# Reviewing a minibinder against a MoaD/ThiS family protein

The target was a MoaD/ThiS family protein from an Acidobacteriota bacterium.

Target sequence: MTVVFELFGPARLRAGHAEITVSACTLGEALRQLATTCPPLAGPVIQDGRLSRHYRLSLNGRSFVSDPDLELDRSDRLILLSAEAGG

Starting binder sequence: GEPPGAGELVTAAEREQYMRQFEEAMKKFKGSSAAVERLANAFELLRANPEVKISRSSMTDLLDALRRAVQ

Predicted structure:
Amino acid sequence: MTVVFELFGPARLRAGHAEITVSACTLGEALRQLATTCPPLAGPVIQDGRLSRHYRLSLNGRSFVSDPDLELDRSDRLILLSAEAGG
Amino acid sequence: GEPPGAGELVTAAEREQYMRQFEEAMKKFKGSSAAVERLANAFELLRANPEVKISRSSMTDLLDALRRAVQ
Repeated sequence: MTVVFELFGPARLRAGHAEITVSACTLGEALRQLATTCPPLAGPVIQDGRLSRHYRLSLNGRSFVSDPDLELDRSDRLILLSAEAGG
Repeated sequence: GEPPGAGELVTAAEREQYMRQFEEAMKKFKGSSAAVERLANAFELLRANPEVKISRSSMTDLLDALRRAVQ
């Protein structure tokens, strides 16, 4: 199953691409695949299947998501932003 | 750490300016587009979550993507 990351701001700059497609069924799996597919994101953006606290991920623009066990669907697009949550 | 370089966090005033530009772009939109809907949803999500501090470059890139999608 494939899902698409849409990259904006610093993540886009690091990756050199606006979109990256990965094969994954869960959010944690997708993040690990993203780091493997796009090494410049490994470390600063993604560590061990989790985003750095300086980034946020939105599922289809409708909600922020962070649970690595979240099951993804074939039509899902993940919007990756440089953002911080208060507290 | 710190937010990335050109990713300095937007102020409340800047955020309002970006939201008005989003609304302007949506007024020009005629039709139906999954991309426009998704990007519009992202702007509405940010409006509903003011505690989420977004980088300027992310906000600029989002608006640019929306403007391209509505054309």

All structures and binding effects described here were predicted by computation, and none was measured.

## Glycine 5 to serine and leucine 39 to tyrosine

Swapping glycine 5 to serine in the binder's opening loop and leucine 39 to tyrosine in helix 2 made the design more likely to bind, by the model. Position 5 held no steady contact before or after. Leu39 had only grazed target Phe8, whereas Tyr39 lay against target Glu6 and hydrogen-bonded to it, something a leucine side chain cannot do.

Elsewhere, binder Asp61 gained a salt bridge to target Arg12 and binder Ala65 met target Phe8, while binder Leu62 left target Leu81. Tyrosine seemed the likelier contributor, though neither swap was tried alone. Both were carried forward in the parent, the best design so far.

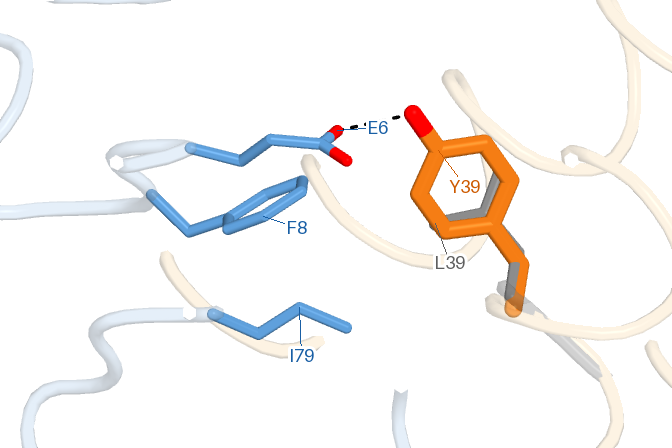
Leucine 39 to tyrosine near target Glu6, Phe8 and Ile79, with the old side chain gray, the new one orange and target residues blue. Throughout, dashed lines are the polar contacts of just the one model drawn; the description keeps to bonds found in a majority of the models.

## Proline 4 to glutamate

The model rated this swap in the opening loop about as likely to bind as the parent. Pro4 had rested on target His54; Glu4 made a backbone hydrogen bond there and a salt bridge to target Arg14. Binder Ala6 also reached target Ser82, Ala83 and Glu84. The cost of ordering a flexible tail may have offset these gains, and the parent stayed.

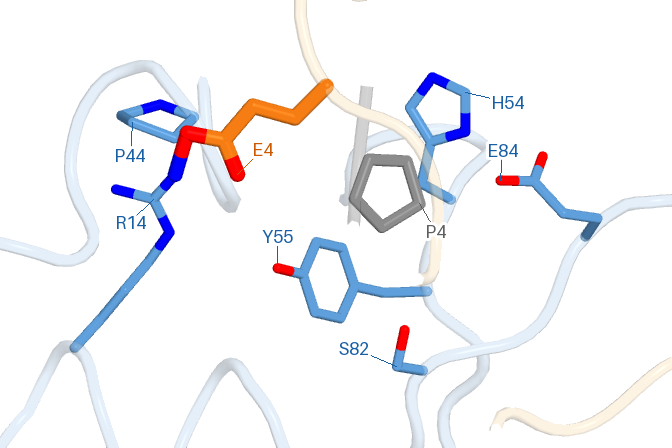
Proline 4 to glutamate, with target residues including Arg14, His54 and Tyr55.

## Proline 4 to glycine and lysine 53 to glycine

Glycines at loop position 4 and strand position 53 left the predicted chance of binding about the same, and neither was kept. Gly4 traded proline's contact with target His54 for a backbone hydrogen bond to target Tyr55. Gly53 preserved the main-chain pairing with target Glu84, which suggested that the lysine side chain was dispensable.

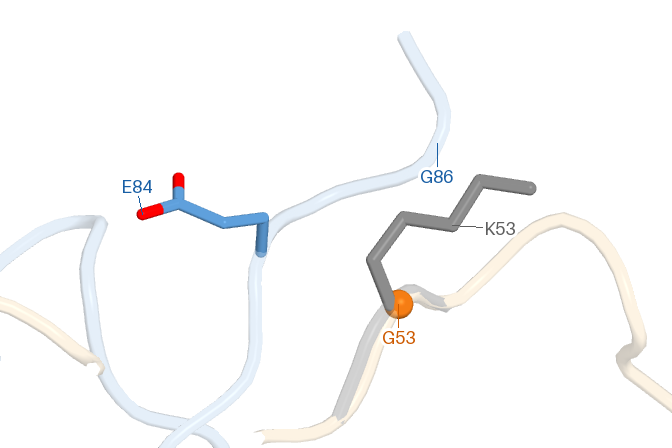
Lysine 53 to glycine beside target Glu84 and Gly86.

## Alanine 42 to leucine

With alanine 42 swapped to leucine in helix 2, the design was less likely to bind, by the model, and was dropped. Leu42 retained alanine's backbone hydrogen bond to target Gly61 and added packing against target Gly61, Ile79 and Leu81. Extra hydrophobic contact usually helps, so the contacts did not explain the decline. Possibly the helix sat too close to accommodate the bulk comfortably.

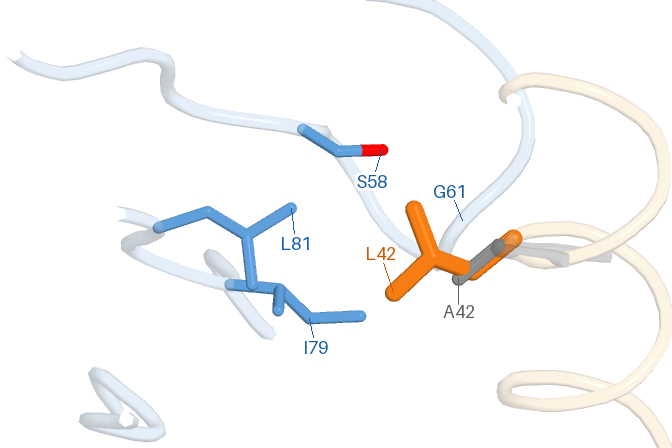
Alanine 42 to leucine among target Ser58, Gly61, Ile79 and Leu81.

## Arginine 38 to lysine and serine 57 to threonine

These conservative swaps in helices 2 and 3 lowered the modelled likelihood of binding, so the parent stood. Like arginine, Lys38 formed a salt bridge with target Glu6 and lay against target Asn60, Ile79 and the similarly charged Arg77. Position 57 still only brushed target Gly9 and Pro10, while binder Ser58 lost contact with target Leu81. Arginine's broader, more diffuse charge may have suited the site better, but neither swap was isolated.

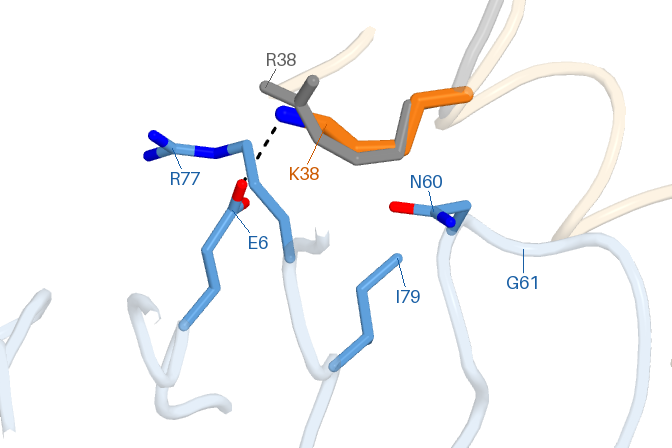
Arginine 38 to lysine near target Glu6, Asn60, Arg77 and Ile79.

## Aspartate 61 to glutamate

Lengthening aspartate 61 to glutamate in helix 3 made binding neither more nor less likely in the model. Either acid packed against target Phe8 and Arg12, formed a salt bridge with that arginine and hydrogen-bonded to the backbone of target Gly9. Binder Ser55 lost a hydrogen bond to target Ser82, and binder Ser58 came off target Leu81. The site appeared to tolerate the longer acid, but the swap was not adopted.

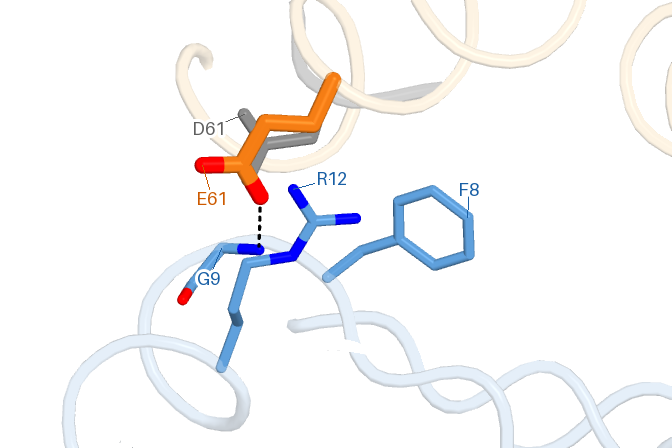
Aspartate 61 to glutamate with target Phe8, Gly9 and Arg12.

## Lysine 53 to arginine and serine 58 to threonine

Arginine in the strand and threonine in helix 3 gave a design predicted to be about as likely to bind as the parent, which remained in place. Arg53 held the backbone pairing with target Glu84. Thr58, still small and bearing a hydroxyl, kept serine's contact with target Leu81 and its hydrogen bond to the backbone of target Ser82. Binder Ile54 reached target Ala83, while binder Ser55 gave up some contact with target Ser82.

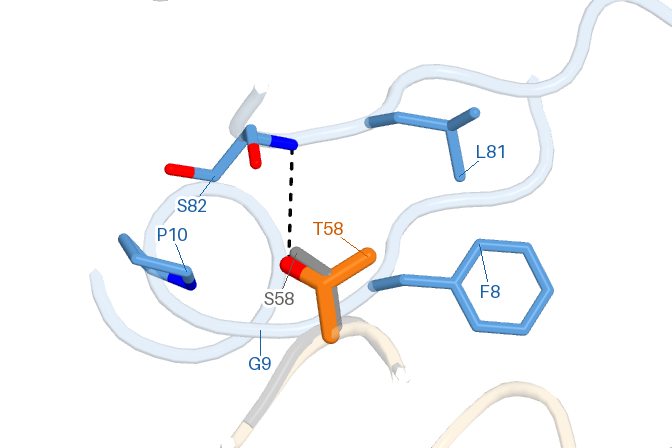
Serine 58 to threonine near target Phe8, Pro10, Leu81 and Ser82.

## Arginine 38 to tyrosine and aspartate 61 to asparagine

Removing these charges from helices 2 and 3 made the design far less likely to bind, by the model, and it was discarded. Tyr38 hydrogen-bonded to target Arg77 but lacked arginine's salt bridge to target Glu6 and its contact with target Ile79. Asn61 kept aspartate's contacts except the salt bridge to target Arg12. The missing charge pairs were the probable cause, although their shares could not be separated.

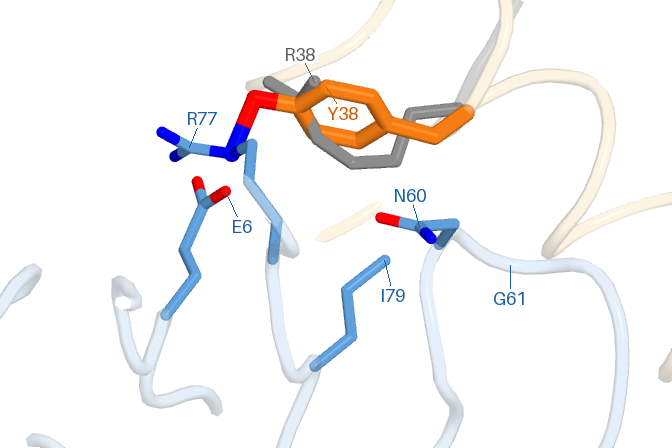
Arginine 38 to tyrosine beside target Glu6, Asn60, Arg77 and Ile79.

## Lysine 53 to histidine and isoleucine 54 to leucine

The computed likelihood of binding hardly moved with these neighbouring strand swaps, and neither was retained. His53 paired with target Glu84 through the backbone, as lysine had. Leu54 kept isoleucine's hydrophobic contact with target Leu81 and extended to target Ala83, perhaps balancing contacts lost by binder Ser55 and Ser58.

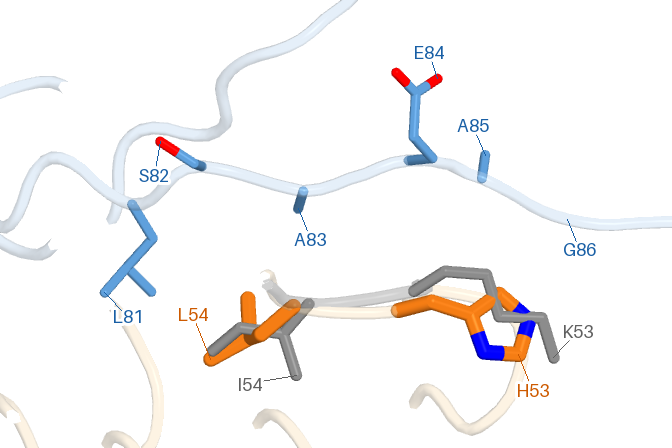
Lysine 53 to histidine and isoleucine 54 to leucine along target Leu81 through Gly86.

## Serine 55 to glutamate

Swapping serine 55 to glutamate, in the loop after the strand, produced a design the model judged more likely to bind. Glu55 kept the main-chain pairing and packing with target Ser82, gave up serine's additional hydrogen bond to that backbone, and reached target Pro10. No salt bridge appeared, so the benefit may have come from the longer side chain lying against the proline ring. This design became the parent.

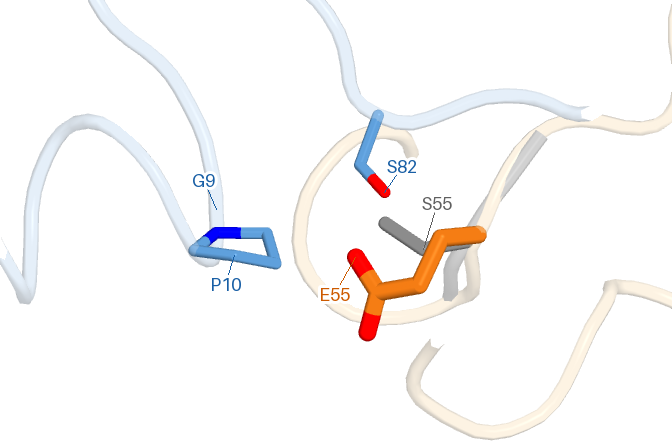
Serine 55 to glutamate with target Gly9, Pro10 and Ser82.

## Serine 58 to isoleucine

Binding became far less likely, by the model, when serine 58 in helix 3 was swapped to isoleucine. Ile58 touched target Phe8, Pro10 and Ser82 as well as Leu81, but could not make serine's hydrogen bond to the target Ser82 backbone. Binder Leu9 also left target Glu84, and binder Glu51 lost its backbone bond to target Gly86. Since threonine had been tolerated, the missing hydroxyl or extra bulk was a likelier cause than branching. Serine stayed.

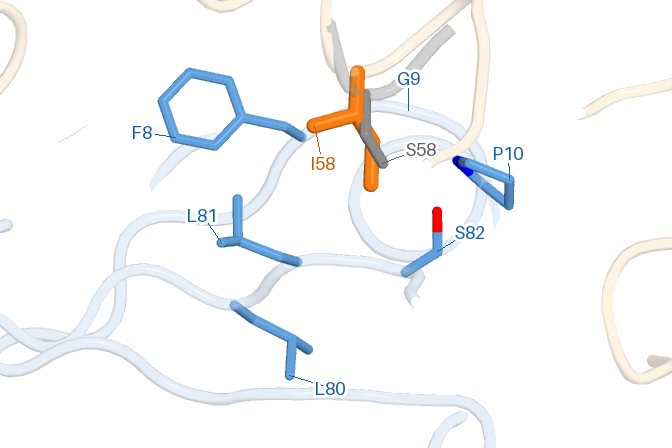
Serine 58 to isoleucine among target Phe8, Pro10, Leu81 and Ser82.

## Tyrosine 39 to aspartate and alanine 42 to isoleucine

This pair of helix 2 swaps sharply reduced the predicted chance of binding and was set aside. Where Tyr39 had hydrogen-bonded to target Glu6, Asp39 put a negative charge beside that acid. Ile42 pressed on target Ile79, which alanine had only skimmed, and binder Ile54 and Ser58 lost contact with target Leu81 as binder Leu62 gained it. Both repulsion and crowding were plausible, the latter consistent with the earlier leucine at position 42.

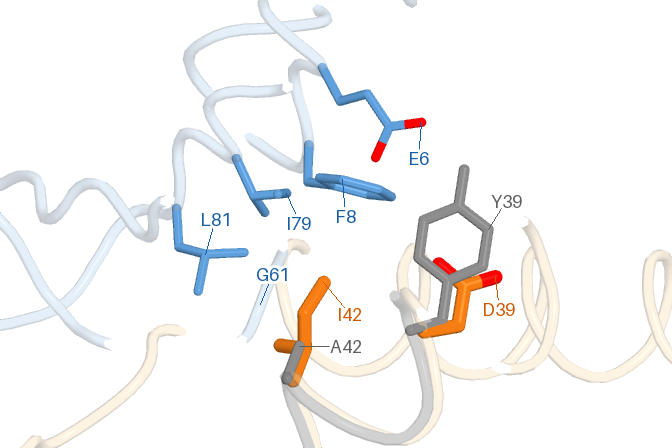
Tyrosine 39 to aspartate and alanine 42 to isoleucine near target Glu6, Gly61, Ile79 and Leu81.

## Glutamate 37 to arginine

Reversing the charge at position 37 in helix 2 left the design about as likely to bind, by the model. Glu37 had no lasting target contact, and Arg37 only just reached target Arg62. The position was probably too peripheral for its charge to matter, and the parent was unchanged.

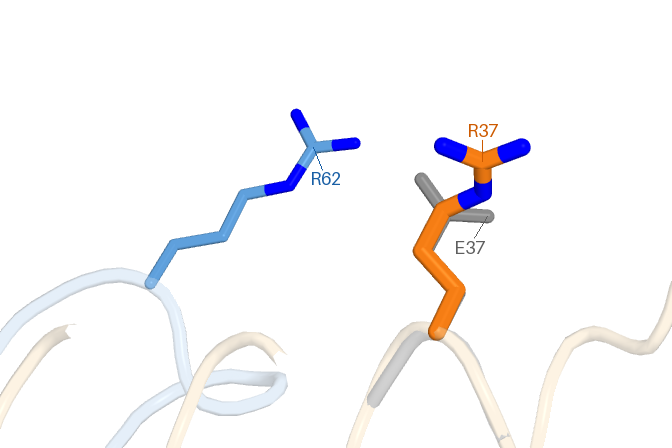
Glutamate 37 to arginine near target Arg62.

## Serine 57 to alanine and leucine 62 to methionine

The model found binding less likely with these two swaps in helix 3, so neither was carried forward. Position 57 stayed at the fringe of target Gly9 and Pro10, and Met62 rested on target Phe8 as leucine had. Elsewhere, binder Glu51 lost its backbone bond to target Gly86 and binder Asp61 its packing against target Arg12. The more flexible methionine may have seated the helix less well, but the local contacts gave no clear answer.

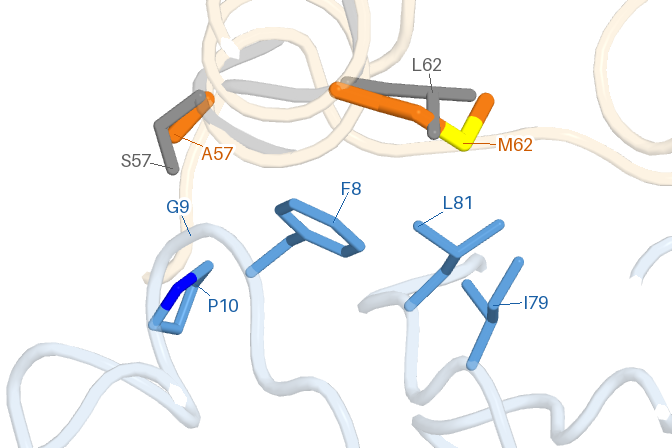
Serine 57 to alanine and leucine 62 to methionine with target Phe8, Gly9, Pro10 and Leu81.

## Leucine 45 to alanine and serine 58 to arginine

Alanine at position 45 in helix 2 and arginine at position 58 in helix 3 made predicted binding far less likely, and the parent stayed. The binder could not be placed reliably on the target, so its new contacts were unknown. In the parent, Leu45 had covered target Arg62, Ser63 and Phe64, while binder Ser58 sat against target Leu81 and Ser82. Lost hydrophobic packing, an overfilled site or both could have been responsible.

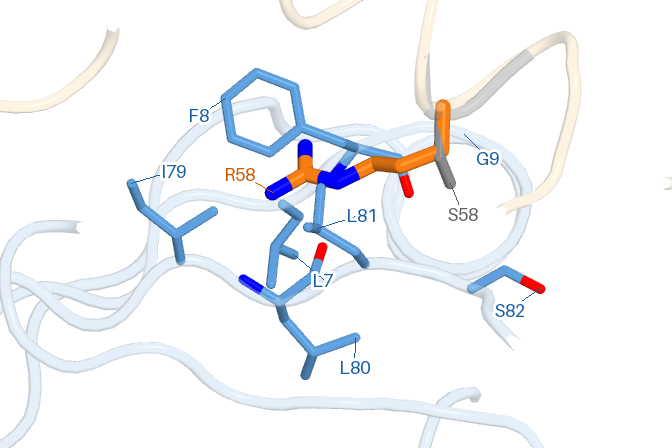
Serine 58 to arginine, laid onto the parent's pose, near target Phe8, Gly9, Leu81 and Ser82.

## Leucine 9 to tyrosine and glutamate 51 to arginine

These two loop swaps had little effect on the modelled likelihood of binding and were not kept. Tyr9 lay against target Glu84 as leucine had, adding a hydrogen bond that may have gained little in competition with water. Arg51 preserved the bond to target Gly86 despite the reversed charge, as expected for a link between backbones.

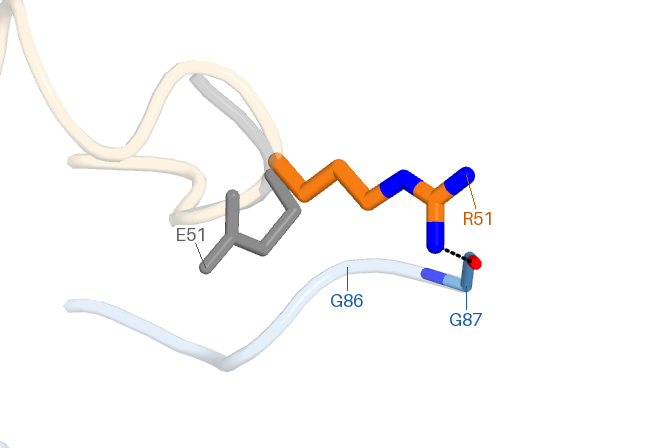
Glutamate 51 to arginine beside target Gly86 and Gly87.

## Glutamate 55 to glutamine and leucine 62 to alanine

With glutamine at loop position 55 and alanine at position 62 in helix 3, the design was far less likely to bind, by the model, and was dropped. Gln55 kept glutamate's contacts with target Pro10 and Ser82 and added a hydrogen bond to the latter. Ala62 scarcely reached target Phe8, on which leucine had rested. That lost packing was the more evident explanation, though a role for the charge at position 55 could not be excluded.

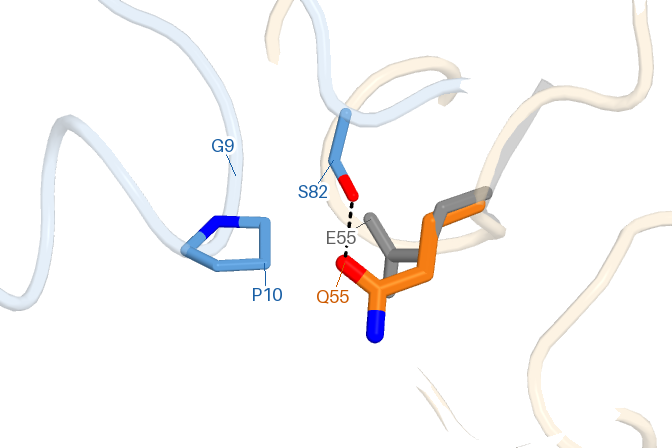
Glutamate 55 to glutamine with target Gly9, Pro10 and Ser82.

## The resulting design and what the predictions favored

The best design combined glycine 5 to serine, leucine 39 to tyrosine and serine 55 to glutamate. By the model, it was far more likely to bind than the starting design, and its interface was predicted with confidence.

Final binder sequence: GEPPSAGELVTAAEREQYMRQFEEAMKKFKGSSAAVERYANAFELLRANPEVKIERSSMTDLLDALRRAVQ

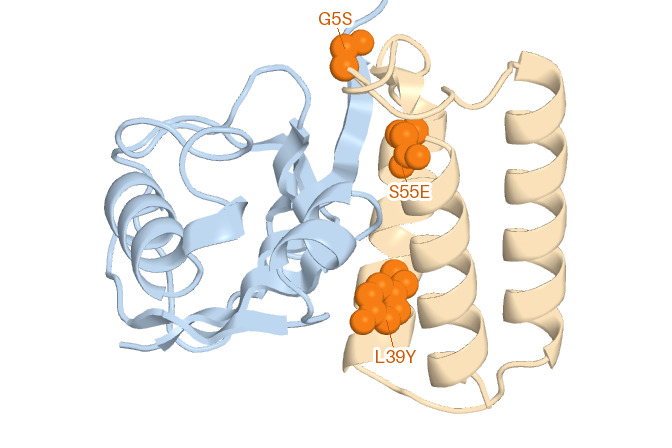
The whole final complex, with the target pale blue, the binder pale orange and side chains that differ from the start as orange spheres.

On binder helix 2, the predictions favored Arg38 and Tyr39 as salt-bridge and hydrogen-bond partners for target Glu6, a small residue at 42, and Leu45 against target Arg62 to Phe64. On helix 3, they favored a small hydroxyl side chain at 58 for the target Ser82 backbone, either acid at 61 for target Arg12, and leucine at 62 for target Phe8. Much of this evidence came from paired swaps, which left the individual roles of binder positions 38, 39, 45 and 62, and the need for charge at 61, less certain.

Between those helices, binder positions 51, 53 and 55 paired with the target's backbone. Positions 51 and 53 tolerated quite different side chains, 54 accepted isoleucine or leucine against target Leu81, and 55 fared better as a glutamate reaching target Pro10 than as serine.

The predictions most directly disfavored added hydrophobic bulk at binder positions 42 and 58, even when it brought more contact. Paired swaps also argued against placing an acid beside target Glu6, removing the salt bridges to target Glu6 and Arg12, or trimming binder Leu45 or Leu62 to alanine.